The starting design is a nanobody aimed at MazF, annotated as a transcriptional modulator of MazE/toxin, from Methanosarcinaceae. Modelling finds no reliable way for it to sit on this target. Every structure and outcome here is computed, and none is backed by experiment.

Target sequence: MVHKGNIVIIPFPFTDNNNTKLRPAIAVSDQMRQDVILCQVTFRKPADNCAVWFSDSDLSEGALRQGSWIRVNKIFTMDSSNILKIIGTVHIKKQKEIQDKLLKLFL

Starting nanobody: QVQLVESGGGLVQPGGSLRLSCAASRSDPSIVMMGWYRQAPGKERESVASHFTDGTIKYADSVKGRFTISRDNAKNTVYLQMNSLKPEDTAVYYCTTLDLELMIRSWGQGTQVTVSS

Predicted structure:
Amino acid sequence: MVHKGNIVIIPFPFTDNNNTKLRPAIAVSDQMRQDVILCQVTFRKPADNCAVWFSDSDLSEGALRQGSWIRVNKIFTMDSSNILKIIGTVHIKKQKEIQDKLLKLFL
Amino acid sequence: QVQLVESGGGLVQPGGSLRLSCAASRSDPSIVMMGWYRQAPGKERESVASHFTDGTIKYADSVKGRFTISRDNAKNTVYLQMNSLKPEDTAVYYCTTLDLELMIRSWGQGTQVTVSS
Repeated sequence: MVHKGNIVIIPFPFTDNNNTKLRPAIAVSDQMRQDVILCQVTFRKPADNCAVWFSDSDLSEGALRQGSWIRVNKIFTMDSSNILKIIGTVHIKKQKEIQDKLLKLFL
Repeated sequence: QVQLVESGGGLVQPGGSLRLSCAASRSDPSIVMMGWYRQAPGKERESVASHFTDGTIKYADSVKGRFTISRDNAKNTVYLQMNSLKPEDTAVYYCTTLDLELMIRSWGQGTQVTVSS
């Protein structure tokens, strides 16, 4: 079951014949039956102002190779069956920061 | 990237058994899962069984109690023992891996399993 704050690995939409690229994402909702709302995670700083930085120190579970950016404007719903692995969880303070920035997109 | 070689497919009667094997070209600690998917004609590719390095094993509901996945880490090989086969199990079976350092899911070429009288 996927929960808010989980960092997950998902398949990337563009694939070749024998390989599928993977991308990290973060759950910004709890799981709703089979659906979960995710935001993209990227290793490079986006050019827009719609990203939240996080690093290994922001995790309550798991580990990161490197610090990353949560793109709150790159939001999508995914069937949880397509989530390949949960690799970590951000702590509550970081979850609130993400939620605040996400909310501001609509105000 | 890892190359995957499947073997063990074939034609079998209903109720029969087959054992699929998948050998990976190298051992890498970053490969966190080896498993099996299948694709029947006109259907989407679906998960069958997955073996994670943390010991977690997952099965599709349609194969629970009939199929058993196992992994030989020394040989970098995953196996799928398929018992009590049904015509509905007819598909191309694909070996797959997740590599979390390279951020790649790799697929084998597939092996045909046909369950038919």

Residues are numbered sequentially along each chain, without an antibody scheme. All swaps are in the nanobody, and each is made on and compared with the current lead, the best design so far.

## Design 1: F52D

Is the F52D variant expected to hold onto the target as well as the starting design?

Prediction: Yes, and even better. With phenylalanine at this CDR2 position there is no dependable pose, whereas D52 forms a salt bridge with the target's K85. A negative charge beside that lysine probably helps fix the nanobody in place. F52D is carried forward.

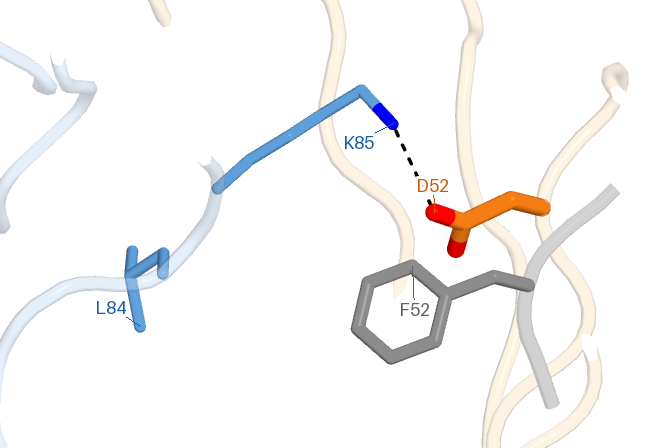
F52D beside target L84 and K85, with the old side chain gray, the new one orange and target residues blue. Here and below, any dashes link polar atoms that lie close in one sampled model; a bond that most other predictions lack is treated as absent in the text.

## Design 2: D54Y

Does D54Y leave predicted binding better or worse than the current lead's?

Prediction: Much worse. D54, also in CDR2, only grazes the target's K85, yet with tyrosine the pose becomes uncertain. The aspartate's charge may matter even without close contact, or the ring may be too bulky.

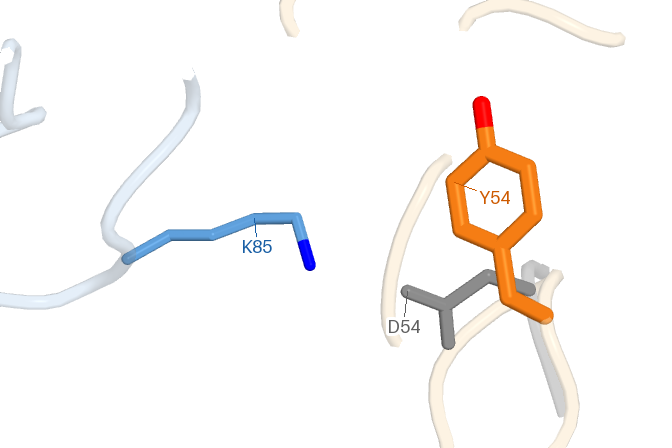
D54Y near target K85.

## Design 3: M103F

Is modelled binding lost with M103F?

Prediction: Yes, it declines. M103, in CDR3, makes a backbone-to-backbone hydrogen bond with target L22 and rests against L22, R23 and P24. Phenylalanine keeps that bond and the L22 and P24 contacts, and trades R23 for I9 and F43. Meanwhile the nanobody's R105 slips off L22. The rigid ring may find new partners at the expense of the loop's overall fit.

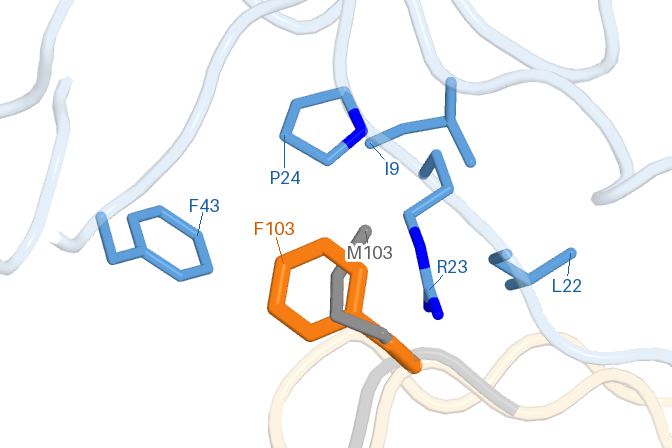
M103F among target I9, L22, R23, P24 and F43.

## Design 4: L98R

Is it correct to say that L98R is predicted to outbind the current lead?

Prediction: No, it falls far short. L98, in CDR3, nestles against the target's L22 and L84, and with arginine no reliable pose remains. A long, charged side chain is probably a poor partner for these greasy leucines.

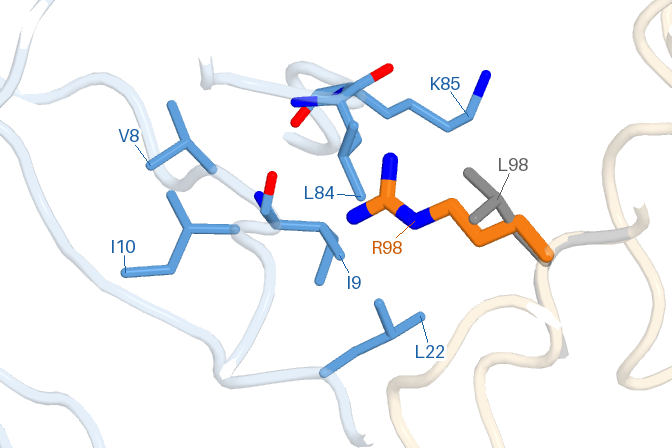
L98R, laid onto the earlier design's pose, with target V8, I9, I10, L22, L84 and K85.

## Design 5: L98I

Should the L98I variant grip the target as well as the current lead does?

Prediction: No, it holds on less well. Leucine's contacts with target L22 and L84 give way to an uncertain pose. Isoleucine is equally large and greasy but branches nearer the backbone, so shape seems to count in this design.

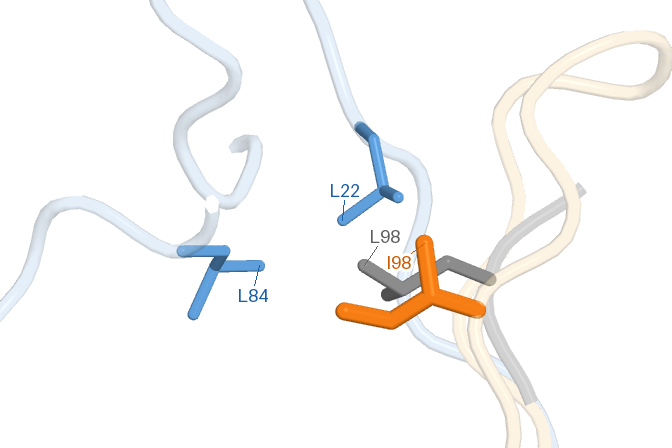
L98I beside target L22 and L84.

## Design 6: R105H

Is binding expected to be better or worse with R105H?

Prediction: Worse. R105, in CDR3, shares a backbone hydrogen bond with target T20 and lies along T20, L22 and L84. With histidine, the nanobody has no settled placement. A short polar ring probably cannot stand in for arginine's flexible hydrocarbon stem.

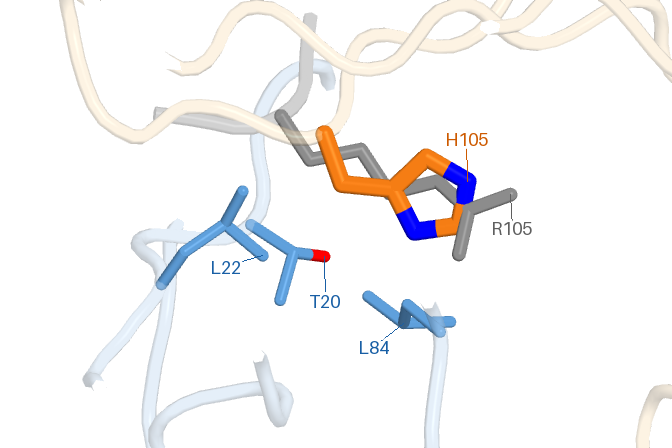
R105H with target T20, L22 and L84.

## Design 7: M103V

Does M103V cost any predicted binding?

Prediction: Yes, it drops steeply. Methionine spans the target's L22, R23 and P24, while the valine variant has no trustworthy pose. Valine is hydrophobic too, but likely too short to cover that surface.

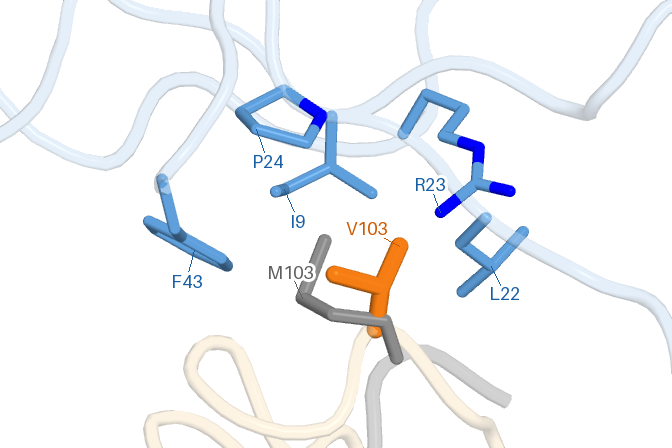
M103V with target I9, L22, R23, P24 and F43.

## Design 8: L98Y

Would it be fair to expect L98Y to outperform the current lead?

Prediction: No, it underperforms by a wide margin. In place of leucine's fit against target L22 and L84, tyrosine yields no dependable pose. Its broad ring and polar tip may both be hard to accommodate.

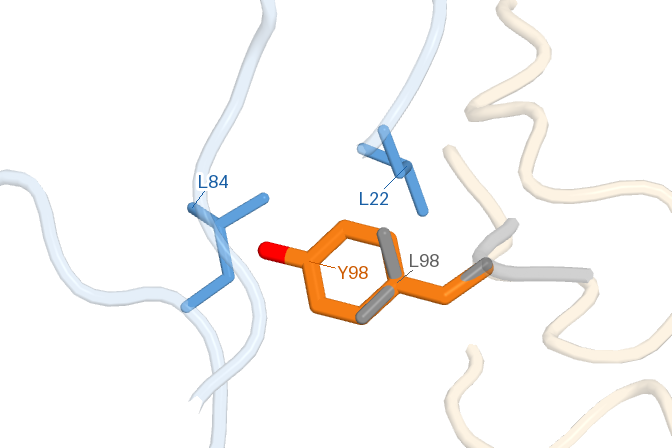
L98Y next to target L22 and L84.

## Design 9: R105M

In the model, does the R105M variant hold on as well as the current lead?

Prediction: Yes, and better still. Methionine keeps the backbone bond to target T20 and the contact with L84, though it gives up arginine's packing against T20 and L22. The nanobody's framework residue W107 now leans on target N19 and hydrogen-bonds to T20. A flexible, uncharged chain may suit this greasy spot and let the neighbouring residues settle closer. R105M joins F52D in the current lead.

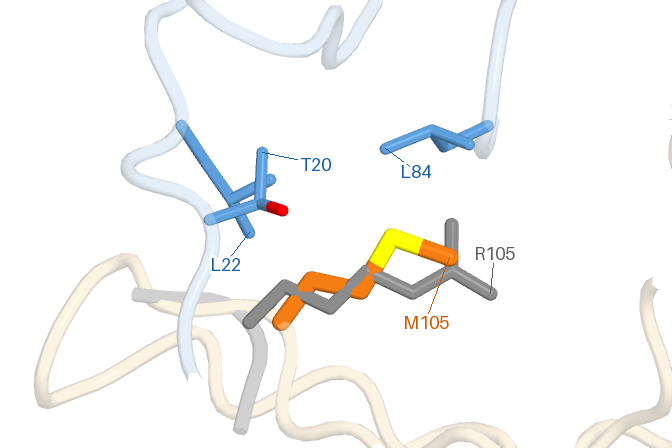
R105M with target T20, L22 and L84.

## Design 10: M103N

Which way does M103N move predicted binding, up or down?

Prediction: Far down. Asparagine retains the backbone bond to target L22 but loses methionine's packing against L22, R23 and P24. A new contact between the nanobody's L98 and target K85 does not compensate. The backbone bond apparently needs hydrophobic packing alongside it.

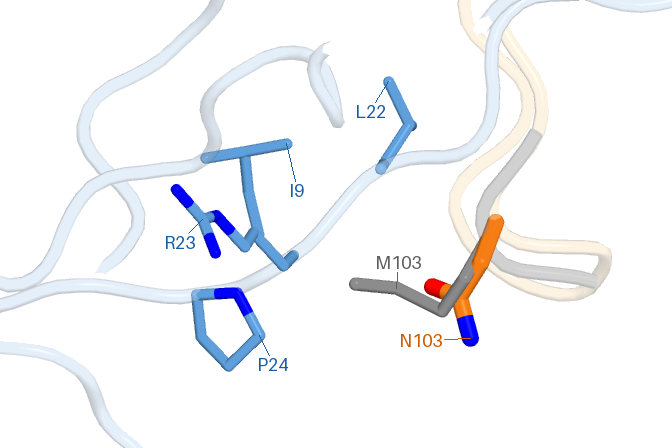
M103N with target I9, L22, R23 and P24.

## Design 11: L98Q

Is binding expected to be lost with L98Q?

Prediction: Yes, it declines sharply. Glutamine still touches target L84 but lets go of L22, and the nanobody's V32 parts from target K85. A polar amide seems a poor replacement for a leucine lying against other leucines.

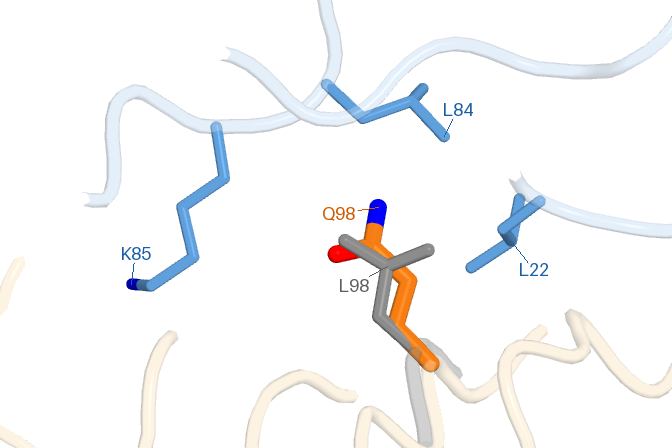
L98Q near target L22, L84 and K85.

## Design 12: M33I

Is it correct that the M33I variant beats the current lead in modelled binding?

Prediction: Yes, it outperforms it. Both the old and the new side chain at this CDR1 position press against target K85. The difference appears nearby, where the nanobody's D54 gains a salt bridge to that lysine. The stiffer isoleucine may help hold K85 within reach of both CDR2 aspartates. The current lead now carries M33I, F52D and R105M.

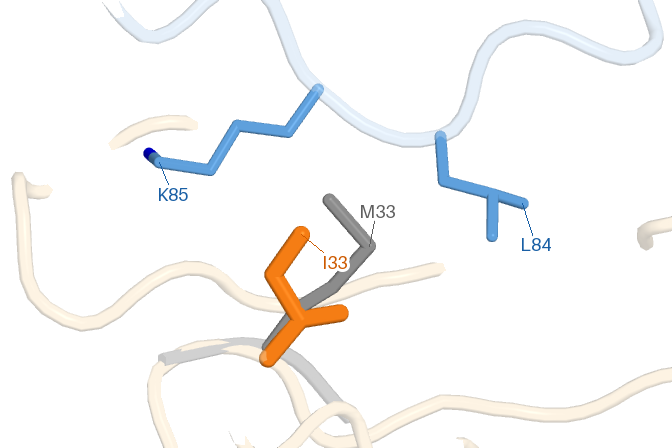
M33I beside target L84 and K85.

## Design 13: L98F

Is the L98F variant predicted to keep as good a hold on the target?

Prediction: No, it holds on far less well. Phenylalanine keeps leucine's contact with target L84 but not with L22, and the nanobody's M105 shifts from L84 to target T20. The ring is hydrophobic, but its bulk probably disturbs the shared packing around L84.

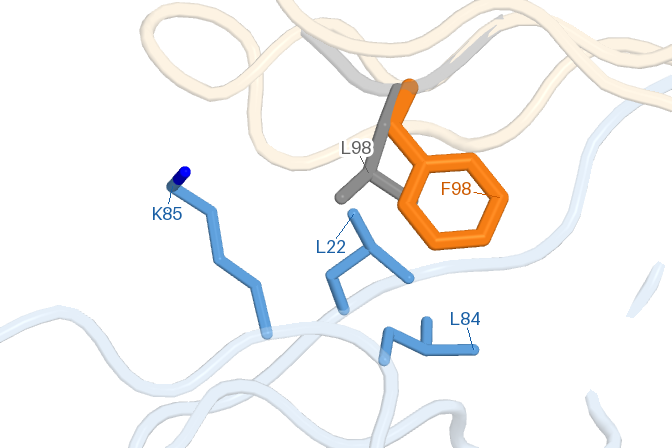
L98F with target L22, L84 and K85.

## Design 14: D28S

Does D28S make for better or worse predicted binding?

Prediction: Neither; binding looks about equal. This CDR1 position has no lasting contact with the target as aspartate or as serine, which likely explains the indifference. The current lead keeps D28.

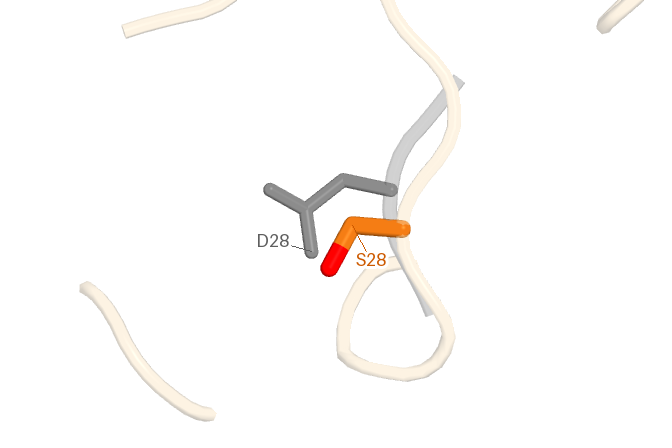
D28S, with no target residue close enough to be drawn.

## Design 15: D54E

Does the model show a loss of binding with D54E?

Prediction: Yes, binding weakens. D54 forms a salt bridge with target K85 in the current lead, but glutamate makes no persistent contact. The charge is unchanged, so the extra methylene group presumably puts it out of position.

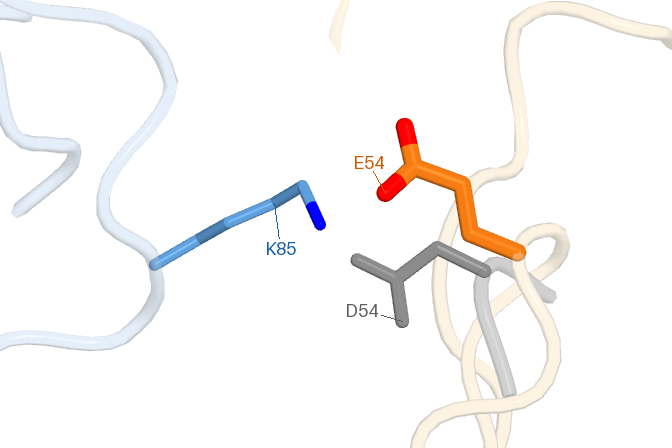
D54E near target K85.

## Design 16: E101R

Can the E101R variant be expected to outperform the current lead?

Prediction: No, performance is on par. E101, in CDR3, merely brushes the target's R65, and arginine finds no regular partner. That a charge reversal matters so little suggests this side chain contributes little. E101 stays.

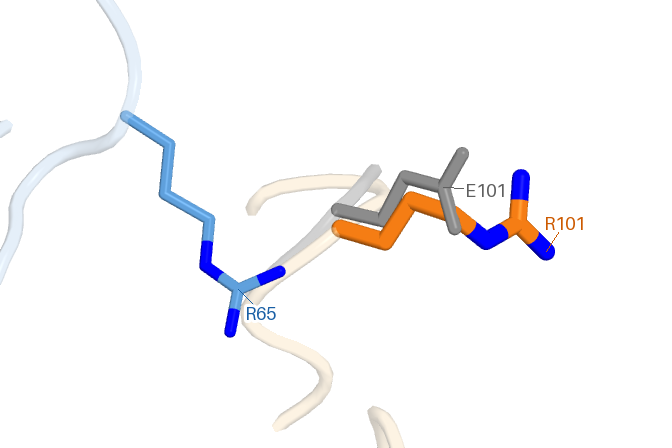
E101R near target R65.

## Design 17: M103Q

Does the M103Q variant hold onto the target as well in the model?

Prediction: No, much less well. In the current lead, M103 lies against target I9, L22 and R23. Glutamine keeps only the backbone bond to L22, and the nanobody's L100 also loses touch with I9. Since glutamine has nearly methionine's length, its polarity is the likely problem.

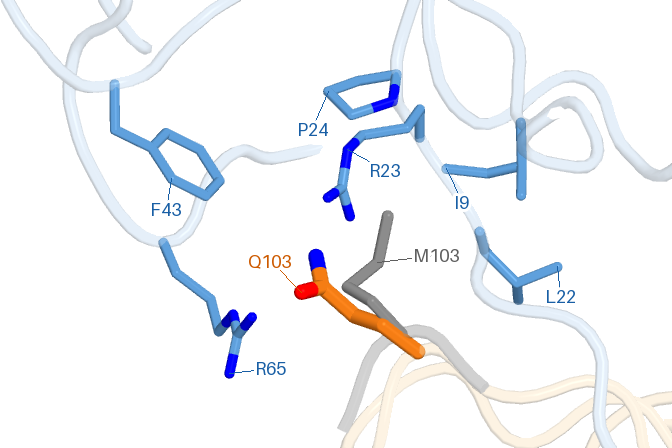
M103Q with target I9, L22, R23, P24, F43 and R65.

## Design 18: L98I

With M33I and R105M now present, does L98I leave predicted binding better or worse?

Prediction: Neither; the two look about level. Isoleucine touches target L84 and gives up leucine's contact with L22. The same swap hurt in design 5, so the improved interface may absorb a small change in shape, though the contacts do not show how. L98 is retained.

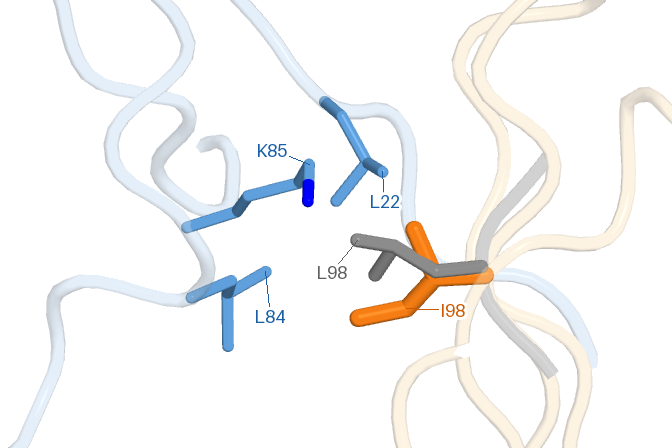
L98I with target L22, L84 and K85.

## The resulting nanobody

The best design overall is design 12, combining M33I, F52D and R105M. It is predicted to bind far better than the starting design, although its modelled interface is only moderately certain.

Final sequence: QVQLVESGGGLVQPGGSLRLSCAASRSDPSIVIMGWYRQAPGKERESVASHDTDGTIKYADSVKGRFTISRDNAKNTVYLQMNSLKPEDTAVYYCTTLDLELMIMSWGQGTQVTVSS

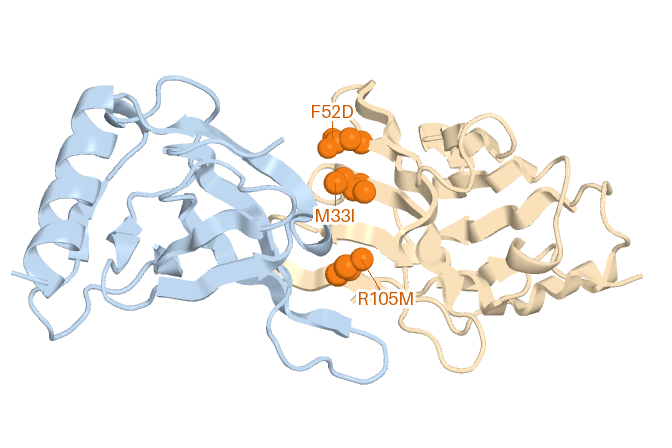
The whole final complex, with the target pale blue, the nanobody pale orange and side chains that differ from the start as orange spheres.

## What the target wants

The predictions favor surrounding the target's K85, with aspartates at nanobody positions 52 and 54 forming salt bridges while V32, I33 and L100 pack against it. Isoleucine is preferred to methionine at 33, and both glutamate and tyrosine are unfavorable at 54.

They also favor hydrophobic CDR3 side chains of the proper shape over the target's I9, L22 and L84. Position 98 does best with leucine, tolerates isoleucine only in the later lead, and fares badly with aromatic, polar or charged replacements. Position 103 prefers long, flexible methionine, with phenylalanine a step down and valine, asparagine and glutamine far behind. At 105, methionine surpasses arginine, which surpasses histidine.

Backbone hydrogen bonds run from the nanobody's M103, M105 and W107 to the target's L22, T20 and N18 respectively. The nanobody's Q1, I104, S106 and W107 gather around target N19, though none of them was varied. Positions 28 and 101 accept the swaps tried with little predicted effect. Above all, the predictions favor keeping rings and polar groups out of 98 and 103, and keeping short acidic side chains beside the target's K85.